# Designing a minibinder for a pyridoxamine 5'-phosphate oxidase family protein

Our target is a pyridoxamine 5'-phosphate oxidase family protein from Nakamurella flavida.

Target sequence: MADDKTGAAKVAELAKDIRIAMLTTMDAEGHHISRPMAQQEVEFDGDLWFFAERTSRKVQHITANSEVGVTLSSNDTWISLEGEAVVVDDLAKKKELWNAFVGAWFTDGPEDPNVVLIKIEAHGAEYWDSPGGRIATVISFVKAKVTGKPYDGGENERVDL

Starting binder: QSEKEELKKIFKEFKKELKSFLESQKKILKNHKEFTKGKKSPSEDKLEKIFEENIKVLREFLEGFENNDDYSPDTIRKFLRNMFLH

Modelled complex:
């Protein structure tokens, strides 16, 4: 239930100081396309946030197929996430996350309609502590909708793996 | 003038972070290959290919930065903005 956020809190803790992520999207032909992304100072509710241009290829890919992969690494830790990307066009949220670093890249400011957010709702993660021979820890923290609710429209609990 | 100096600082720091990230990806790939030597599951093989592609992309991106001796604000903004457009 709300306790499924334990995996999200772990991801947030591991990722909080990592400024570069590789985002992998799928194009219309099924190819995996990757590019570096600058992670924002995200307010973790278990999700990752990036700024992007509305007209970018990654937004076109996400709109057609929201399943994405994200990899981050720092020091002795690496993280591989799988999740769903949502394009978010919310001025209040853009202003909340806006900072001088982002403003150097998007000079028309947060009101620019071509500036959007990408929210990554992770549903699976693997992280690896590579020094000292420790093994990867697999975290599954996707719980799409709460069990037993009278919610119509395809209640689904994901538990693997 | 002041804008030019500020943008150069941001660019140099970003370039440094990309280099560090590339090196971490290479280290992780090397360790993963060593750990899975001999037998790999299909998911481990897929993950390895993702890291190999990430390293290729990062190298190409960094070579564009390294080969560009013009640090004018417009040139720097073009390189940085292309990351957001891809």
């Amino acid at each position: 239930m709300a306790d499924d956020k334990t995996g999200a809190a772990k991801v947030a803790e591991l990722a909080k100081d990592i400024r570069i992520a590789m985002l992998t999207t799928m194009d219309a032909e099924g190819h995996h396309i990757s590019r570096p992304m600058a992670q924002q100072e995200v307010e973790f509710d278990g999700d990752l946030w990036f700024f992007a241009e509305r007209t970018s290829r990654k937004v076109q890919h996400i709109t057609a197929n929201s399943e994405v992969g994200v990899t981050l690494s720092s020091n002795d830790t690496w993280i591989s996430l799988e999740g769903e990307a949502v394009v978010v066009d919310d001025l209040a949220k853009k202003k909340e996350l806006w900072n001088a670093f982002v403003g150097a890249w998007f000079t028309d400011g947060p009101e620019d309609p071509n500036v959007v957010l990408i929210k990554i709702e992770a549903h699976g993660a693997e992280y690896w502590d590579s020094p000292g021979g420790r093994i990867a820890t697999v975290i599954s923290f996707v719980k799409a909708k709460v069990t037993g609710k009278p919610y119509d429209g395809g209640e689904n609990e994901r538990v693997d793996l | 003038q002041s804008e030019k100096e500020e943008l150069k600082k941001i660019f140099k720091e970003f370039k440094k972070e990309l280099k560090s990230f590339l090196e971490s990806q290479k280290k992780i790939l090397k360790n993963h290959k060593e750990f899975t030597k001999g037998k790999k599951s299909p998911s481990e093989d897929k993950l390895e290919k993702i890291f190999e592609e990430n390293i290729k992309v990062l190298r190409e991106f960094l070579e564009g930065f390294e080969n560009n001796d013009d640090y004018s604000p417009d040139t720097i903004r073009k390189f940085l903005r292309n990351m957001f457009l891809h």

Every structure and binding effect here is a computational prediction, with no experimental measurement behind it.

## 1. Q25->R and N31->F

We begin on the binder's first helix, where Q25 hydrogen-bonds to target S73 and N31 grazes target S130. Together, Q25->R and N31->F are predicted to diminish binding, so the starting design remains the reference, our best so far and the base for the next mutant.

This mutant cannot be placed on the target with confidence, which leaves us no reliable contacts to explain the result.

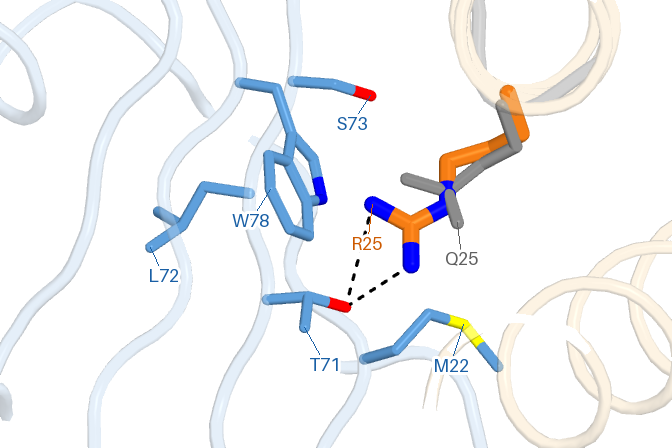
Binder Q25->R, with the old side chain gray, the new one orange, and target residues including S73 and W78 blue. Only one of the repeated predictions is pictured each time, with dashes for its possible hydrogen bonds; the text follows the consensus of the predictions, so the two can differ.

## 2. F14->M and I28->H

On the same helix, F14 rests against target I20 and F101, and I28 against target W78. With F14->M and I28->H, predicted affinity is higher, and both replacements enter the reference.

M14 keeps the F101 contact. H28 still lies against W78, but also hydrogen-bonds to target S73 and the backbone of S74 and T77, while binder K27 bonds to the target's N75 backbone. Histidine plausibly suits this mixed aromatic and polar patch, though we cannot separate its effect from methionine's.

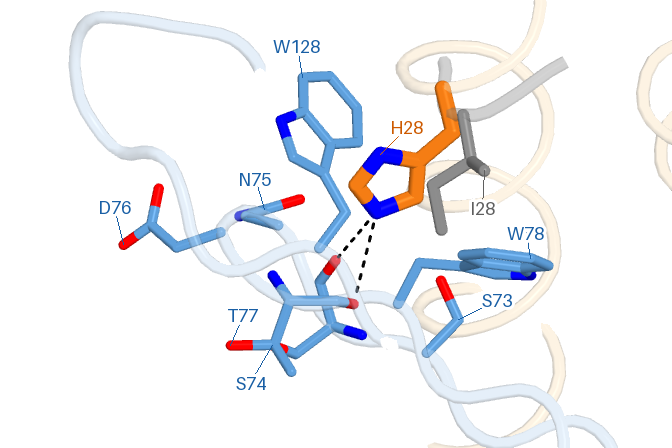
Binder I28->H beside target S73, S74, T77 and W78.

## 3. Q25->E

Now we return to binder Q25, the hydrogen-bond partner of target S73. On its own, Q25->E is predicted to boost binding, and we carry it forward.

E25 keeps that bond, nestles against S73 and adds a bond to target W78. Glutamate is about the size of glutamine, but both its terminal oxygens accept hydrogen bonds, which probably suits the serine hydroxyl and tryptophan NH.

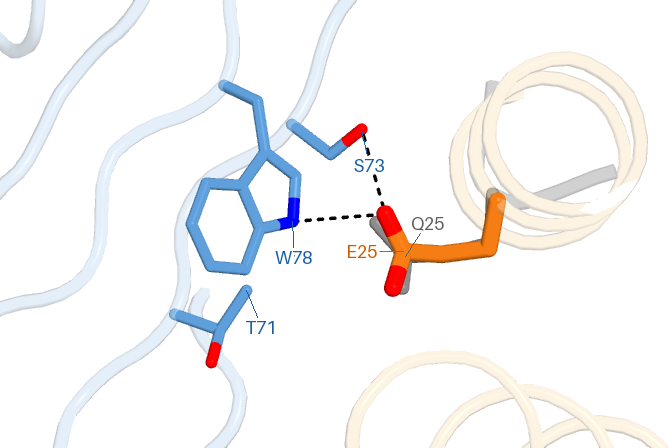
Binder Q25->E with target T71, S73 and W78.

## 4. E17->K

Binder E17 touches target R19 and I20 and forms a salt bridge with R19. What happens when E17->K reverses its charge? Predicted affinity is essentially unchanged, and the reference stands.

K17 touches the same residues, although R19 loses its salt bridges to both this position and binder E13. Those bridges apparently contribute little, perhaps because water competes for the charges.

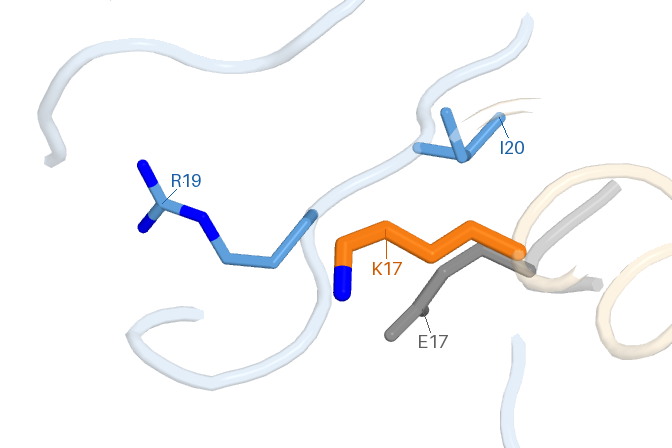
Binder E17->K next to target R19 and I20.

## 5. F79->W

Over on the third helix, binder F79 only brushes target F101. Enlarging the ring with F79->W is predicted to diminish binding, so we keep phenylalanine.

W79 does settle against F101, but binder M83 loses contact with target M37. The larger ring may win its own contact at a neighbour's expense.

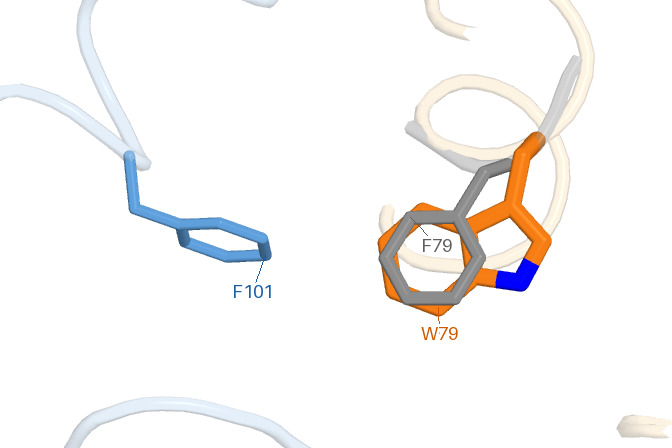
Binder F79->W near target F101.

## 6. K46->F and L80->V

Binder K46, on the second helix, skims target E82, while L80, on the third, sits against target F101, A104 and W105. After K46->F and L80->V, predicted affinity is much lower, and neither is kept.

F46 finds no lasting partner, and V80 reaches only W105. Binder R77 also loses target W105, and binder E13 its salt bridge to target R19. Valine is probably too short for this hydrophobic patch, and it favours helices less than leucine, though F46 may share the blame.

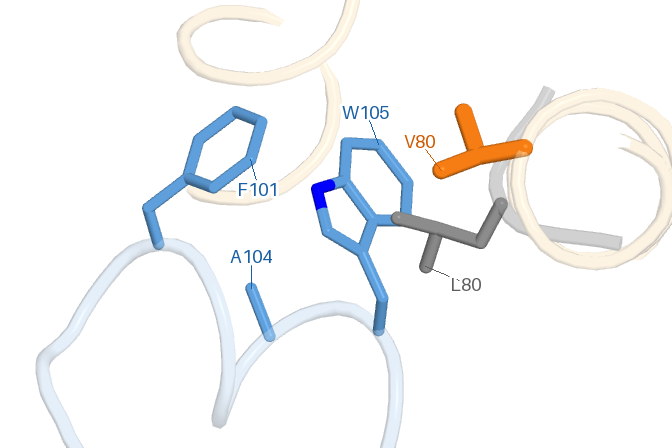
Binder L80->V with target F101, A104 and W105.

## 7. V57->T and L85->F

In the second helix, V57 contacts target M22 and S34. At the end of the third, L85 touches target E53 and W105 and shares a backbone hydrogen bond with target R57. V57->T with L85->F is predicted to diminish binding sharply, so the reference holds.

T57 retains only M22. F85 lodges among target F51, A52, F101, W105 and F106, and its backbone bonds to target E53. Binder F84 loses that very bond, along with its W105 and F106 contacts. Despite gains elsewhere, the new ring seems to displace a useful neighbour, and a polar threonine beside M22 may add to the cost.

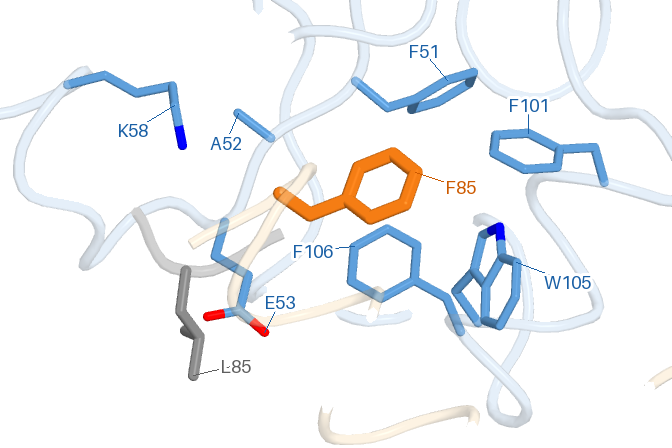
Binder L85->F among target F51, E53, W105 and F106, with the old binder laid onto the new pose.

## 8. N31->E and H86->Q

Binder N31 now lightly touches target G132, and the terminal H86 makes a hydrogen bond through its backbone to target R35. Predicted affinity is higher with N31->E and H86->Q, making this mutant the reference.

Q86 keeps the bond and also lies against R35, while E31 just reaches target R134. Binder E25 loses its bond to target W78. Closer terminal packing or a negative charge near arginine could explain the gain.

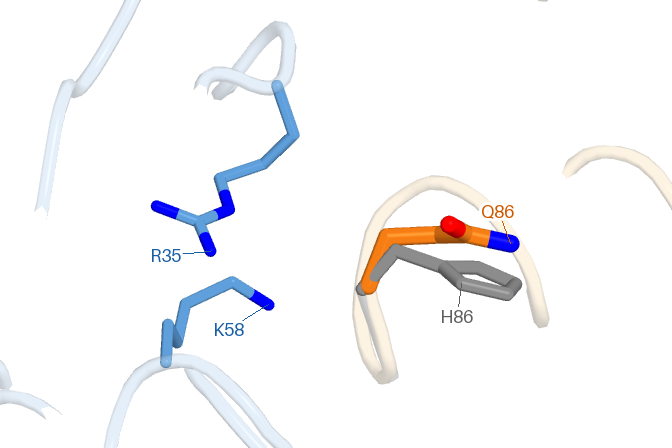
Binder H86->Q beside target R35 and K58.

## 9. F21->L and R81->K

From the first helix, F21 spans target I20, M22, T71, L72 and S73; from the third, R81 leans on target W105. F21->L and R81->K are predicted to diminish binding, and we leave them behind.

K81 still meets W105, but L21 reaches only I20 and M22. Nearby, binder S24 loses its packing with target S73 and its bond to the target's N75 backbone. Although hydrogen bonds appear elsewhere, losing the broad aromatic ring is the likelier cause.

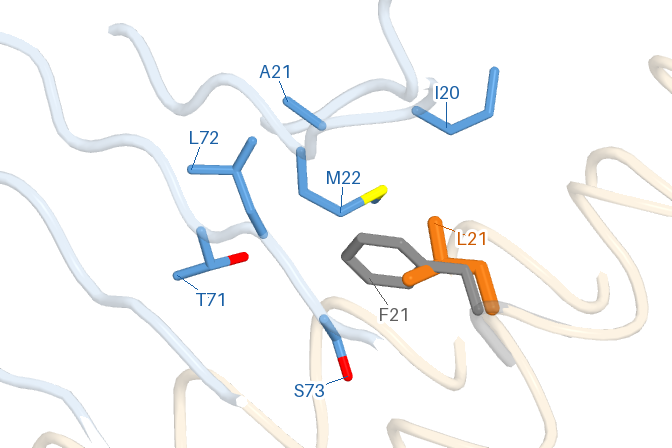
Binder F21->L with target I20, M22, T71, L72 and S73.

## 10. S43->K and K46->R

On the second helix, S43 has no persistent partner, and K46 now forms a salt bridge with target E82. S43->K and K46->R leave predicted affinity about level, so the reference stays.

K43 grazes target R158, R46 gives up the bridge, and binder E25 regains its bond to target W78. These changes may be minor, or they may cancel.

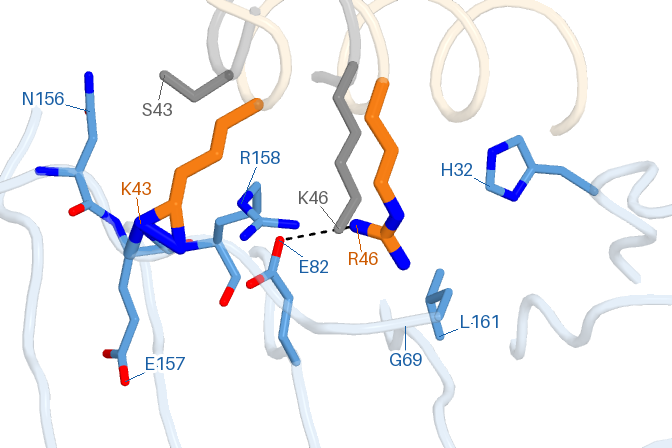
Binder S43->K and K46->R with target E82 and R158, the old binder superimposed on the new pose.

## 11. R77->H

Next comes R77->H, at a third-helix position that rests on target W105. Predicted binding hardly moves, and we retain arginine.

H77 makes only glancing contact with W105, suggesting that close packing from this position is dispensable.

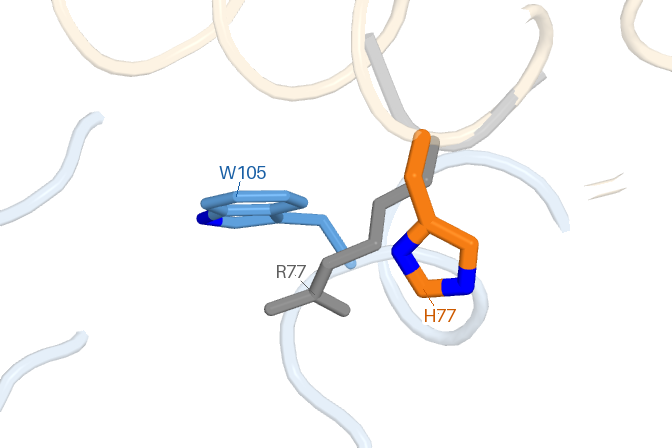
Binder R77->H near target W105.

## 12. H32->V

Binder H32, in the first helix, makes no sustained contact with the target. With H32->V, predicted affinity is lower, so histidine stays.

V32 meets target W128, and binder E31 meets target I135. These added contacts do not explain the decline; valine's weak preference for helices is one possibility.

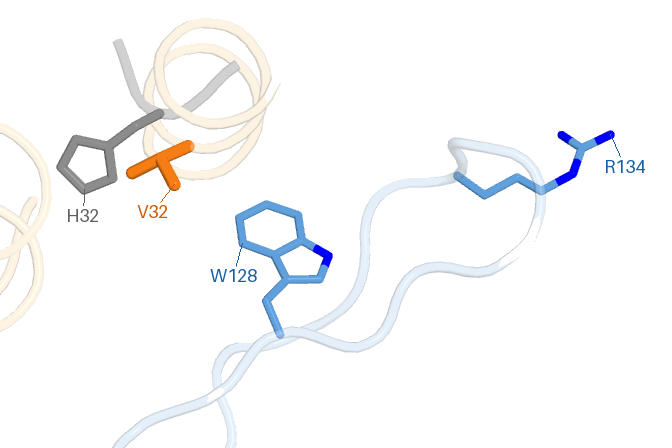
Binder H32->V with target W128 and R134.

## 13. F21->I and L58->I

Recall that binder F21 spans target I20, M22 and T71 to S73. Binder L58, on the second helix, covers target M22 and P36. Combining F21->I and L58->I is predicted to diminish binding greatly, and the reference is unchanged.

I21 keeps only I20, and I58 only M22. Binder I10, E17 and L18 also lose contacts while the second helix gains others, hinting at a shifted fit. Isoleucine branches close to the backbone and may lack the reach these sites need, though we cannot apportion the loss.

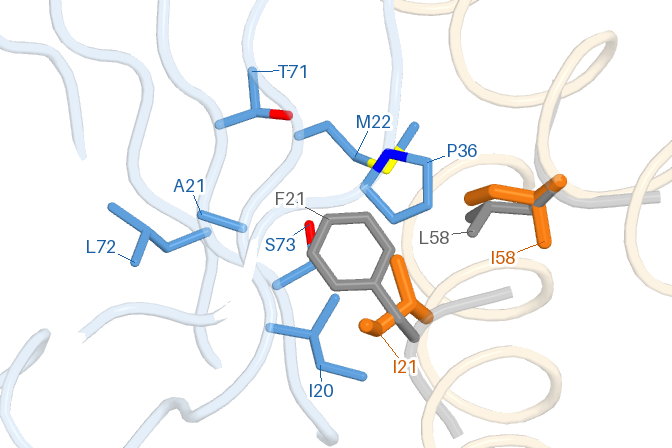
Binder F21->I and L58->I with target I20, M22, P36 and S73.

## 14. F51->M and R81->G

Binder F51, on the second helix, lies against target W78 and W128, and binder R81 against target W105. F51->M with R81->G is predicted to boost binding, and both join the reference.

M51 keeps both tryptophans, whereas G81 scarcely touches W105. Binder E25 bonds to W78 again, and binder H28 trades its bond to target S73 for bonds to W128 and the target's T77 backbone. Flexible methionine may let these polar neighbours settle, but glycine's contribution is unresolved.

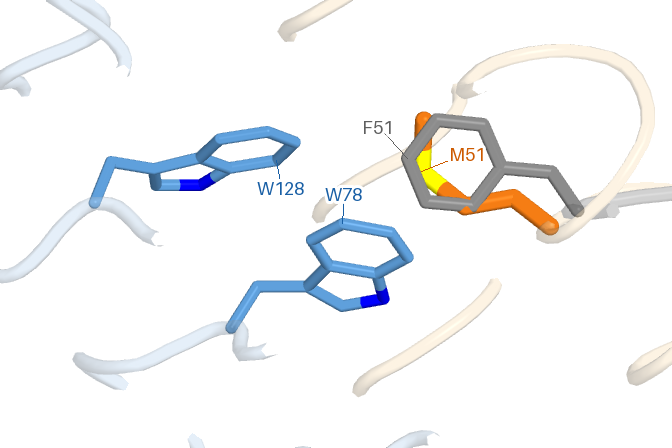
Binder F51->M beside target W78 and W128.

## 15. L7->K and I50->V

Early in the first helix, L7 touches target A104; in the second, I50 touches target W78. Predicted affinity is much the same after L7->K and I50->V, so neither is adopted.

Each new residue keeps its partner, although binder M14, F21 and K27 shed some packing. Both positions appear to allow some latitude.

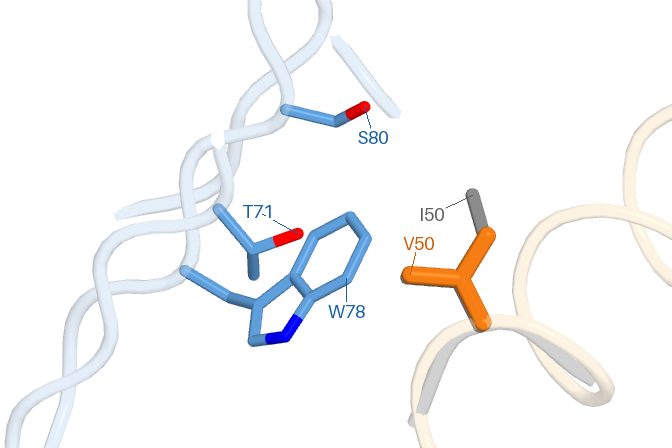
Binder I50->V with target T71, W78 and S80.

## 16. F35->S and L85->F

Binder F35, on the first helix, rests against target R134, while L85 still contacts target E53, W105 and R57. With F35->S and L85->F, predicted affinity is lower, and we keep the reference.

S35 has no stable partner. F85 again enters the aromatic cluster around target F51 and F106. Binder F84 picks up target I20, M37 and A38, and binder L80 loses target A104 and W105. Once more the extra ring seems to disturb its neighbours, although losing R134 could matter too.

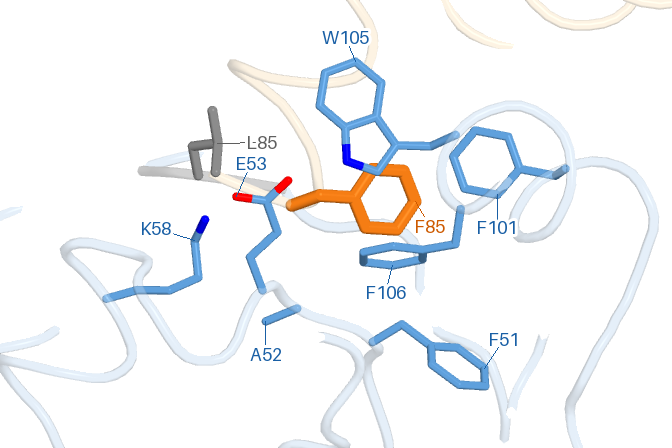
Binder L85->F among target F51, F101, W105 and F106, with the old binder overlaid on the new pose.

## 17. L85->M and Q86->N

Binder L85 has those same partners, and Q86 contacts target R35 and shares a backbone hydrogen bond with target K58. L85->M and Q86->N have no appreciable effect on predicted binding, so the reference remains.

M85 and N86 preserve these contacts, with small shifts elsewhere. Methionine is probably a fair stand-in for leucine, and backbone bonds need not depend on a particular side chain.

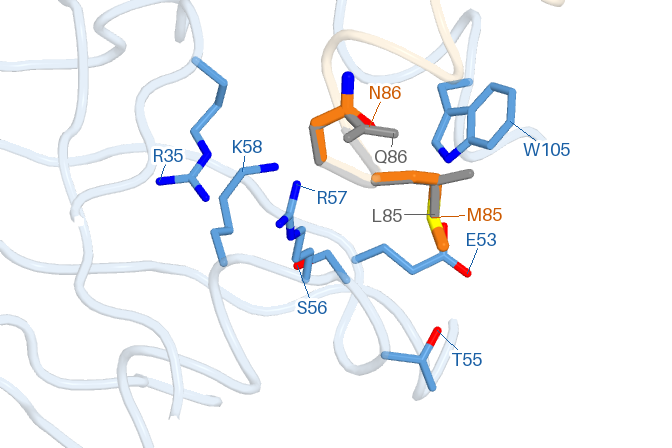
Binder L85->M and Q86->N with target R35, E53, R57, K58 and W105.

## What this target wants

The best design overall is mutant 14, with much higher predicted affinity than the start and a confidently modelled interface. It carries F14->M, Q25->E, I28->H, N31->E, F51->M, R81->G and H86->Q.

Final binder: QSEKEELKKIFKEMKKELKSFLESEKKHLKEHKEFTKGKKSPSEDKLEKIMEENIKVLREFLEGFENNDDYSPDTIRKFLGNMFLQ

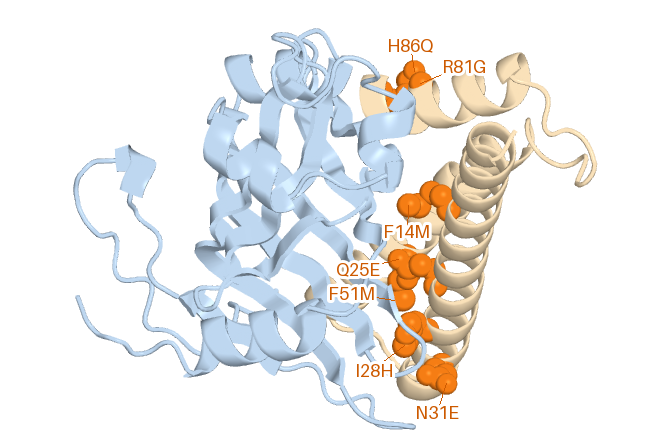
The whole final complex, with the target pale blue, the binder pale orange and side chains that differ from the start as orange spheres.

So what do the predictions favour? First, hydrophobic side chains with enough reach: an aromatic ring at binder position 21 across target I20, M22 and T71 to S73, and leucine at 58 against target M22 and P36. Around target F101 and W105, they favour leucine at binder position 80, phenylalanine at 84, and leucine or methionine at 85.

Second, they favour hydrogen-bond partners around target S73, W78 and W128: glutamate at binder position 25 and histidine at 28, with methionine nearby at 51. Of the retained replacements, only Q25->E is tested alone; the others earn their places in pairs. At the binder's tail, the favoured design bonds through its backbone to target R35, R57 and K58, while salt bridges to target R19 and E82 appear optional.

Finally, the predictions argue against tryptophan at binder position 79 and valine at 32. With the caution that paired replacements require, they also argue against arginine at 25, phenylalanine at 85, removing the ring at 21, and side chains that branch near the backbone at 58 or 80.